# Reshaping a minibinder against an ArsR family regulator

Target, an ArsR family transcriptional regulator from *Haloplanus litoreus*: MTRPRRPLGRALDAVGDPLRRRVLLALLEHGPDAASGVDAEAVAPSTADPDQLTTSLVHVHLPKLSDLGYVRWDRETTYVRRGPAFSEVAPLVRLLHDHRTDLPYAWP

Starting minibinder, 69 residues: LNELFRKFANTPAGKVALKLFKDALKYYKIEELEEEEEEDEEEYEEELERIFRRLFNIVLGKPAAAAAQ

Predicted complex (target, then binder):
Amino acid sequence: MTRPRRPLGRALDAVGDPLRRRVLLALLEHGPDAASGVDAEAVAPSTADPDQLTTSLVHVHLPKLSDLGYVRWDRETTYVRRGPAFSEVAPLVRLLHDHRTDLPYAWP
Amino acid sequence: LNELFRKFANTPAGKVALKLFKDALKYYKIEELEEEEEEDEEEYEEELERIFRRLFNIVLGKPAAAAAQ
């Protein structure tokens, strides 16, 4: 599987999952000075299986966002900060958020 | 590409996806091919179609298909 070469393609990869969308939106709303970071587990939806949620964040979603450069992540926690390439995904997250009332579901 | 847009423009979700697609191309500075640019047009159109379909799946709330790329 090859990674998309275009910035929009990489951004679409990141926002293809609801958990990743919630994390990215939270980082966007906390502004550019996000030194304290965001608790990815705290922004996730309520679930009957919080251990599985944490497992998917740590083993799937946060590694993917980190590999794209969209987050910086301390692997010992679920806290994340804006990564060095966050500006690449931010326009897409903002666009979807600004049009959220047009979507047939509760975005993110 | 125009035929794909016409097909989806007949649905509410398709209209939203098309609007977002045009805005996303603008924000990411993906210039559409002019009629005078013929080289790689098929490859470029295929990429735009792939981008639109992925965005459409996000608009529909279908996470599984997006993960498959």

The site is a largely helical surface where the target's L8, L12, V15, L92, L95 and L96 form a hydrophobic patch, bordered by R6, D13, H99 and D102. The binder meets it mainly with helices 2 and 4.

All structures here are predicted, and the binding outcomes are computed from them, not measured. Each step mutates the parent, meaning the best binder so far.

## 1. R54H, P63I, A66V

Binder R54 forms a salt bridge with target D13, hydrogen-bonds to the G9 backbone and lies against L12; the other two positions make no lasting contact. The predicted hold on the target is essentially unchanged, and the parent stays. H54 lacks the polar bonds but packs against target L12 and D13, while I63 reaches G16, perhaps compensating.

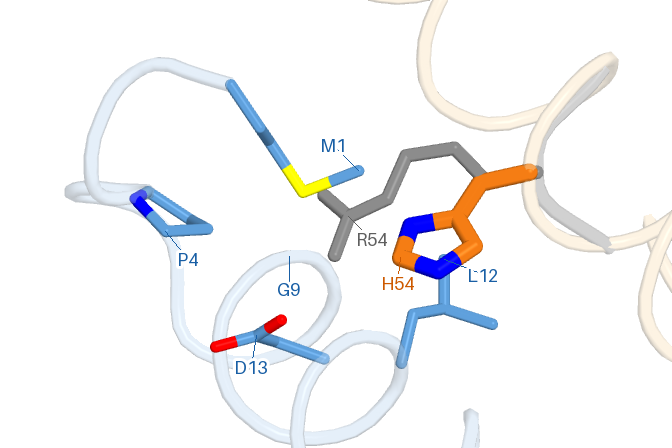
R54H near target G9, L12 and D13, with the old side chain gray, the new one orange and target residues blue. In every panel, a dashed line is a polar contact in that particular model; only those that persist from model to model count as bonds in the text.

## 2. L25F, Y28R

Binder L25 grazes target L8, while Y28 nestles among P7, L8, A11, P91 and L92 and hydrogen-bonds to the E88 and L92 backbone. In predicted binding, this is a long step backward. No reliable complex emerges. Putting a charge in the tyrosine's nonpolar pocket is the likelier cause, though F25 may contribute.

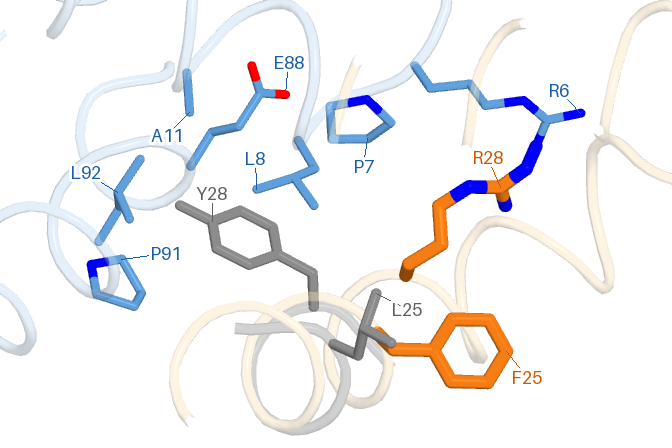
Y28R and L25F near target P7, L8, A11, P91 and L92.

## 3. V16T, L20I, G61N

Binder V16 rests on target D102, L20 on L95 and H99, and G61 just brushes Y105. These mutations raise the predicted affinity and give a new parent. T16 hydrogen-bonds to the target's D102 backbone, I20 trades L95 for L96, and N61 bonds to R21 while lying against Y105. The added hydrogen bonds plausibly help, though no mutation is tested alone.

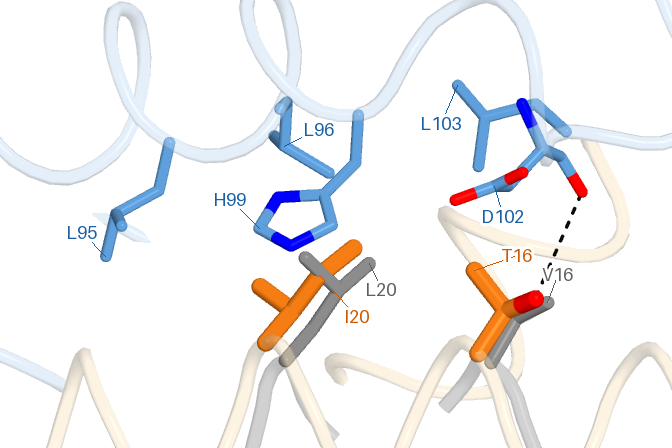
L20I and V16T beside target L95, L96, H99 and D102.

## 4. Y28K, E34Q, I58H

Binder Y28 fills its pocket, E34 has no regular partner, and I58 contacts target V15, G16 and L96, its backbone bonded to Y105. The modelled hold loosens drastically. The binder finds no convincing placement, probably because two hydrophobic contact points turn polar together.

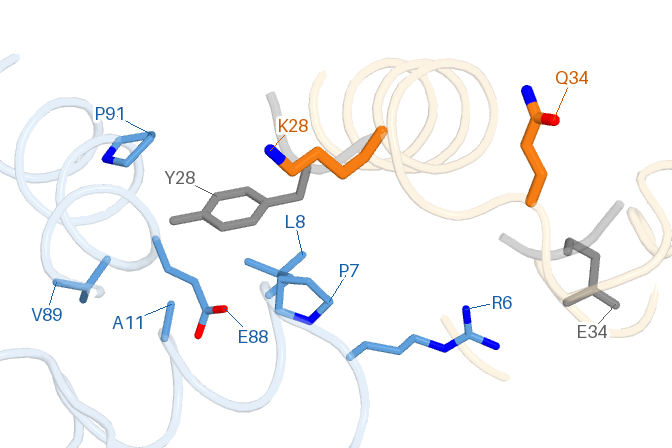
Y28K and E34Q overlaid on the parent's pose, with target P7, L8, A11 and P91.

## 5. D23K, Y27A, E39M

Binder D23 lies against target L95, Y27 covers P91 and L95, and E39 is free. Predicted binding improves, and this becomes the parent. K23 keeps L95 and adds packing and a hydrogen bond to H99; A27 and M39 merely skim target P91 and R6. Lysine's long chain seems suited to crossing a leucine to reach a polar partner, and the ring at 27 appears dispensable.

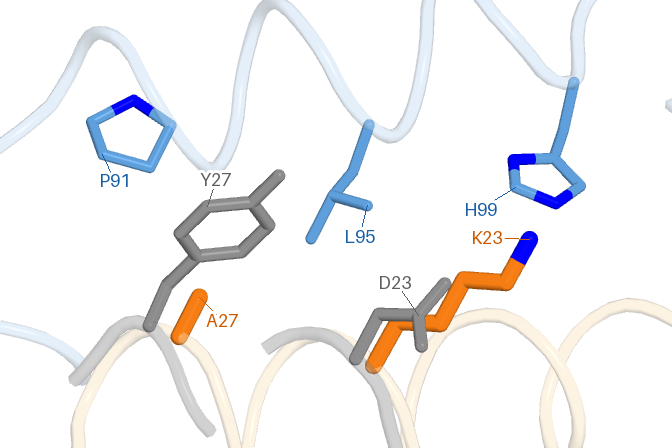
D23K and Y27A with target P91, L95 and H99.

## 6. A27G, L33I

Binder A27 skims target P91, and L33 leans on R6. The mutations leave computed affinity about where it was, so the parent is retained. G27 gives up a marginal contact and I33 still meets R6, so little changes at the interface.

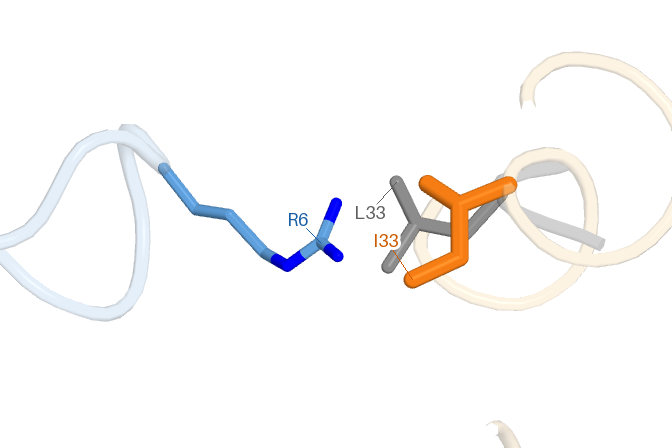
L33I beside target R6.

## 7. Y28F, E47R, I51M

Binder Y28 occupies its pocket, E47 pairs with target R6, and I51 touches L8. The predicted hold barely changes, and the parent stands. F28 keeps most of the pocket contacts without the hydrogen bonds, suggesting that the ring matters more than the hydroxyl. R47 puts like charge near target R6, a cost that M51 may offset by reaching L12.

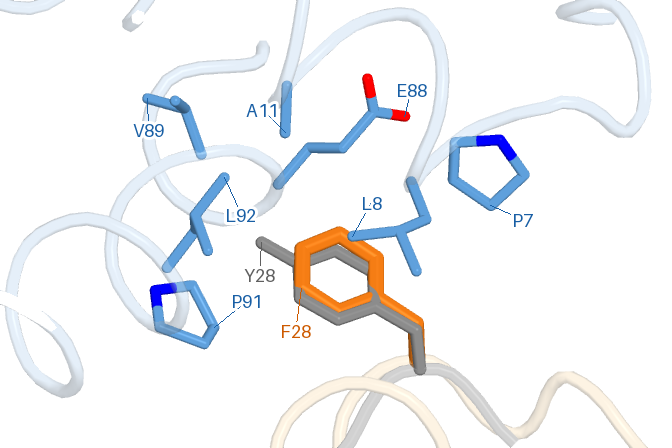
Y28F among target P7, L8, A11, E88 and L92.

## 8. Y28Q, L33E, Q69W

Binder Y28 spans target P7 to P91, L33 leans on R6, and Q69 has no stable contact. For predicted binding, this is a major setback. Q28 hydrogen-bonds to the target's L8 backbone but abandons A11, P91 and L92, and E33 leaves R6. An amide apparently cannot fill the pocket as a ring does.

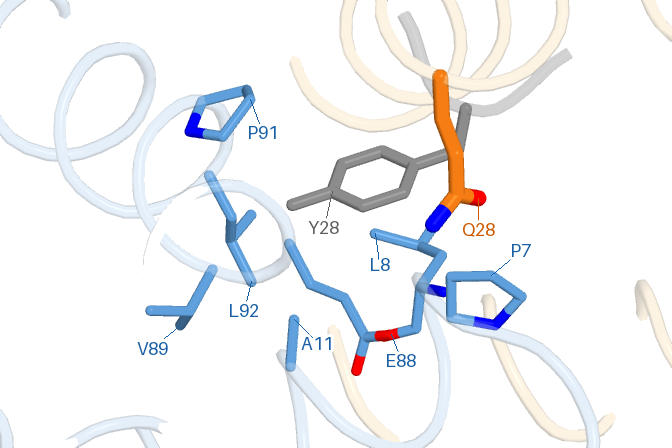
Y28Q with target P7, L8, A11, P91 and L92.

## 9. I58F, N61L

Binder I58 sits against target L12, V15 and L96, and N61 bonds to R21 beside Y105. Expected affinity falls sharply. F58 keeps only its backbone bond to Y105, L61 cannot bond to R21, and binder L55 comes off target L12. Both mutations add hydrophobic surface, so shape and the lost hydrogen bond are the likely problems.

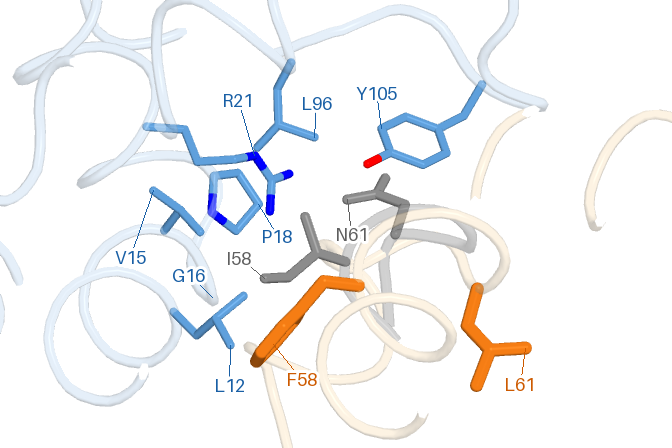
I58F and N61L near target L12, V15, R21, L96 and Y105.

## 10. E3R, A9G

Neither binder E3, in helix 1, nor A9, in the following loop, contacts the target consistently. The modelled hold tightens, and both mutations are carried forward. The new residues also stay clear of the target, so contacts do not explain the gain.

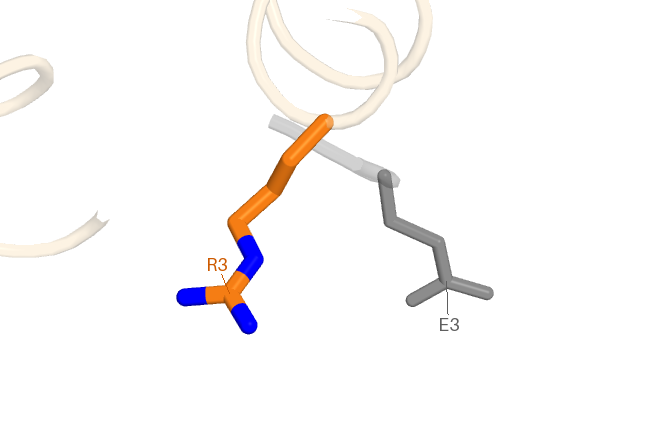
E3R, with the parent overlaid on the new pose and no target residue close enough to draw.

## 11. K23L, E47D, A68R

Binder K23 engages target L95 and H99, E47 pairs with R6, and A68 is free. Predicted binding slips below the parent's. L23 keeps L95 but loses H99, and the shorter D47 no longer reaches R6. Either lost polar link could account for the decline.

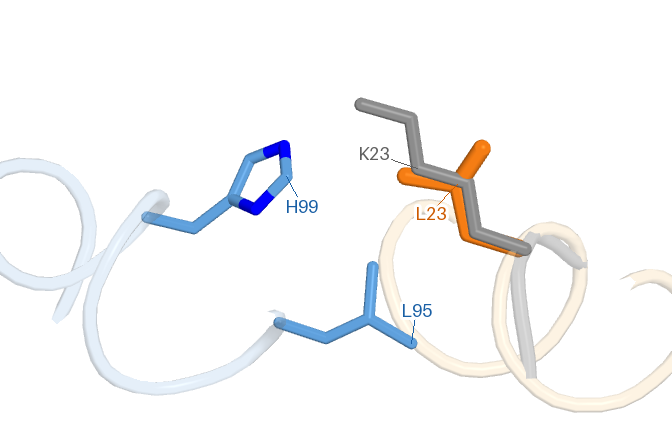
K23L beside target L95 and H99.

## 12. K23A, L33V, L55Q

Binder K23 spans target L95 and H99, L33 meets R6, and L55 rests on L12. The mutations greatly reduce predicted affinity. No dependable pose remains; plausibly, a polar amide suits the hydrophobic patch poorly while the shortened side chains weaken its edges.

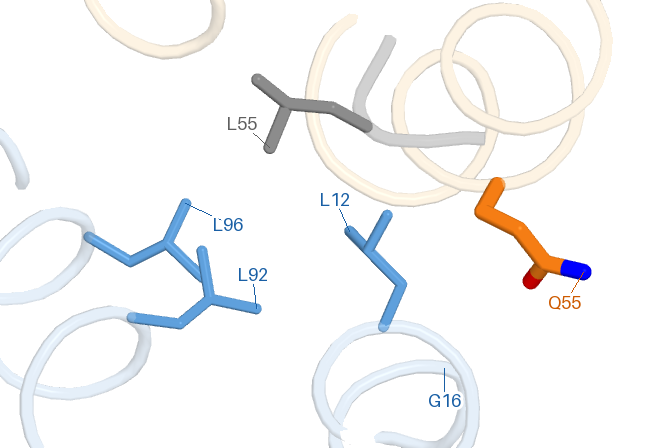
L55Q overlaid on the parent's pose, with target L12, L92 and L96.

## 13. A24L, I58R, A68K

Binder A24 faces target L8, I58 contacts L12, V15 and L96, and A68 is free. The computed hold becomes much looser. The binder shifts: L24 reaches target L92 and L95, but R58 leaves the patch for Y105, and binder K19 loses H99 and D102. Charge at 58, crowding at 24, or both may displace it.

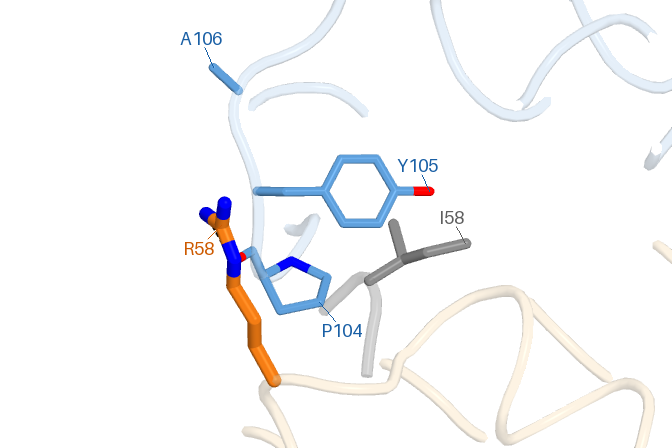
I58R near target P104, Y105 and A106, with the parent overlaid on the new pose.

## 14. K23Y, L55K

Binder K23 bonds to target H99 across L95, and L55 covers L12. In predicted binding, this falls far behind the parent. The model cannot settle on a complex. Burying lysine against the leucine patch is a likely cost, though Y23 may add to it.

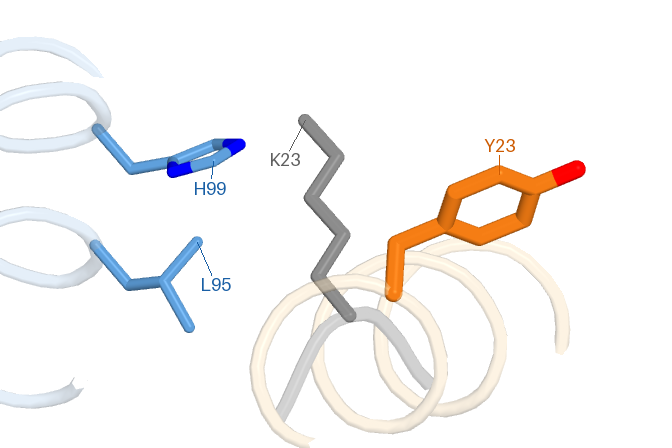
K23Y overlaid on the parent's pose, with target L95 and H99.

## 15. L55K, L60I, Q69L

Binder L55 covers target L12, L60 brushes Y105, and Q69 is free. Predicted affinity drops steeply. K55 keeps L12 and pairs with D13, and I60 meets L103, but the binder shifts and loses contacts to target L8, G9 and H99. The new salt bridge seems poor compensation for replacing leucine.

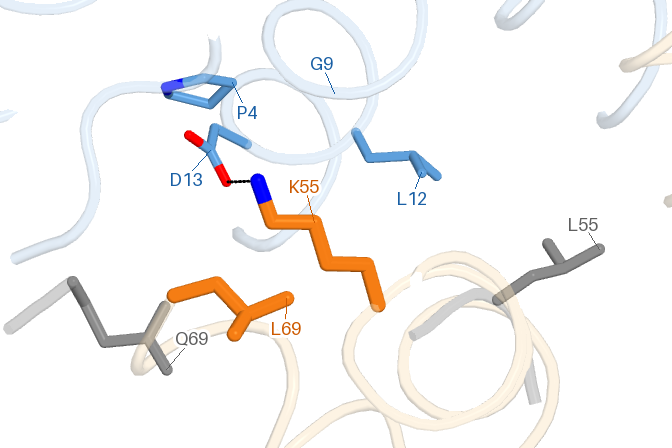
L55K and Q69L near target G9, L12 and D13, with the parent overlaid on the new pose.

## 16. I30L, L33I

In helix 3, binder I30 touches target L8 and L33 touches R6. The predicted hold tightens, making this the parent. L30 keeps L8, while I33 only grazes R6, so contacts offer no clear explanation. L33I was part of a neutral pair in step 6, which tentatively points to L30.

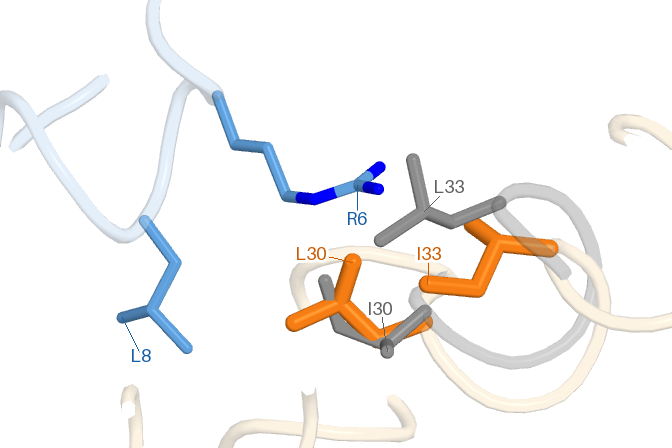
I30L and L33I beside target R6 and L8.

## 17. I20K, L30I

Binder I20 lies against target H99, and L30 against L8. Modelled binding is far poorer than the parent's. No credible pose forms. Earlier parents carried I30, so suspicion falls on the charge at 20, close to the target's L95 and L96.

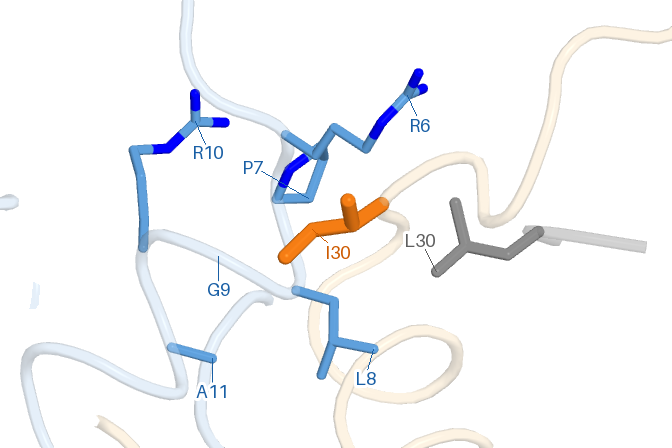
L30I overlaid on the parent's pose, near target R6, P7 and L8.

## 18. K19D, M39Q, L55V

Binder K19 lies on target H99 and pairs with D102, M39 skims R6, and L55 covers L12. These mutations cut expected affinity severely. D19 hydrogen-bonds to H99 but forfeits the salt bridge, Q39 leaves R6, and V55 hardly reaches L12. Reversed charge and thinner packing probably both hurt.

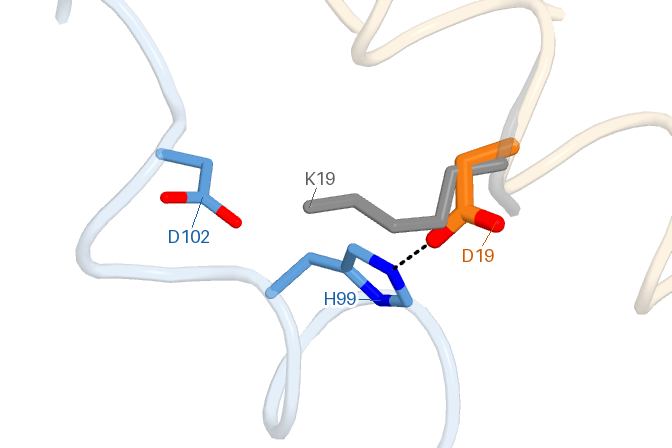
K19D beside target H99 and D102.

## 19. A24I, R54Y, L60K

Binder A24 faces target L8, R54 engages G9, L12 and D13, and L60 brushes Y105. The predicted hold loosens greatly. Y54 bonds to the target's L12 backbone but loses D13, I24 reaches L92 and L95, and K60 makes no lasting contact. As in step 13, the binder shifts and K19 loses its partners, hinting that bulk at 24 disturbs the fit.

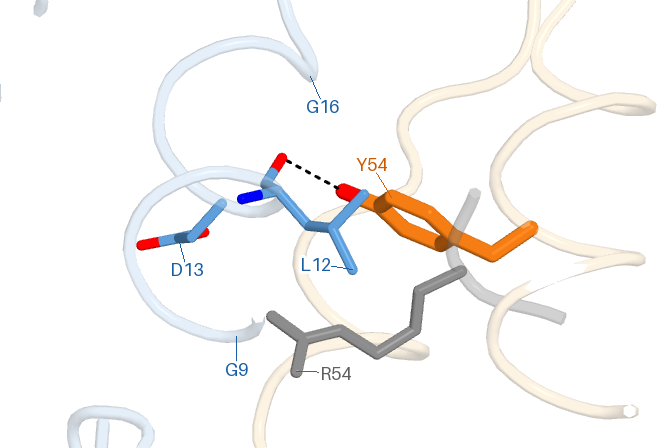
R54Y near target G9, L12, D13 and G16.

## What the target wants

The best design comes from step 16 and carries E3R, A9G, V16T, L20I, D23K, Y27A, I30L, L33I, E39M and G61N. It is predicted to bind far better than the start, with a confidently modelled interface.

Final sequence: LNRLFRKFGNTPAGKTALKIFKKALKAYKLEEIEEEEEMDEEEYEEELERIFRRLFNIVLNKPAAAAAQ

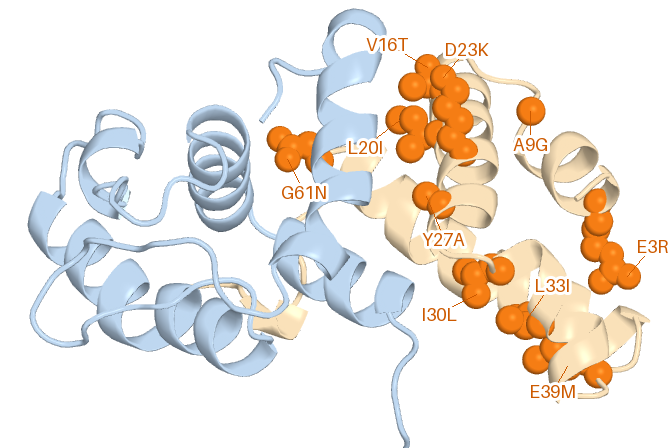
The final complex, with the target pale blue, the binder pale orange and side chains that differ from the start as orange spheres.

The predictions favor a closely fitted hydrophobic center: an aromatic ring at binder position 28 between target P7 and L92, leucine at 55 over L12, and isoleucine at 58 against L12, V15 and L96. They also favor a small residue at 24 and aliphatic ones at 20, 30 and 51.

Around the rim, they favor polar partners: binder T16 and K19 for target D102, K23 for H99, and N61 for R21. Binder E47 and R54 pair with target R6 and D13, but appear more replaceable.

Avoid charges or amides at 28 and 55, lysine at 20, bulk at 24, and rings or charges at 58. These were always tested alongside other mutations, so the patterns that recur at 28, 55 and 58 are the firmest guide.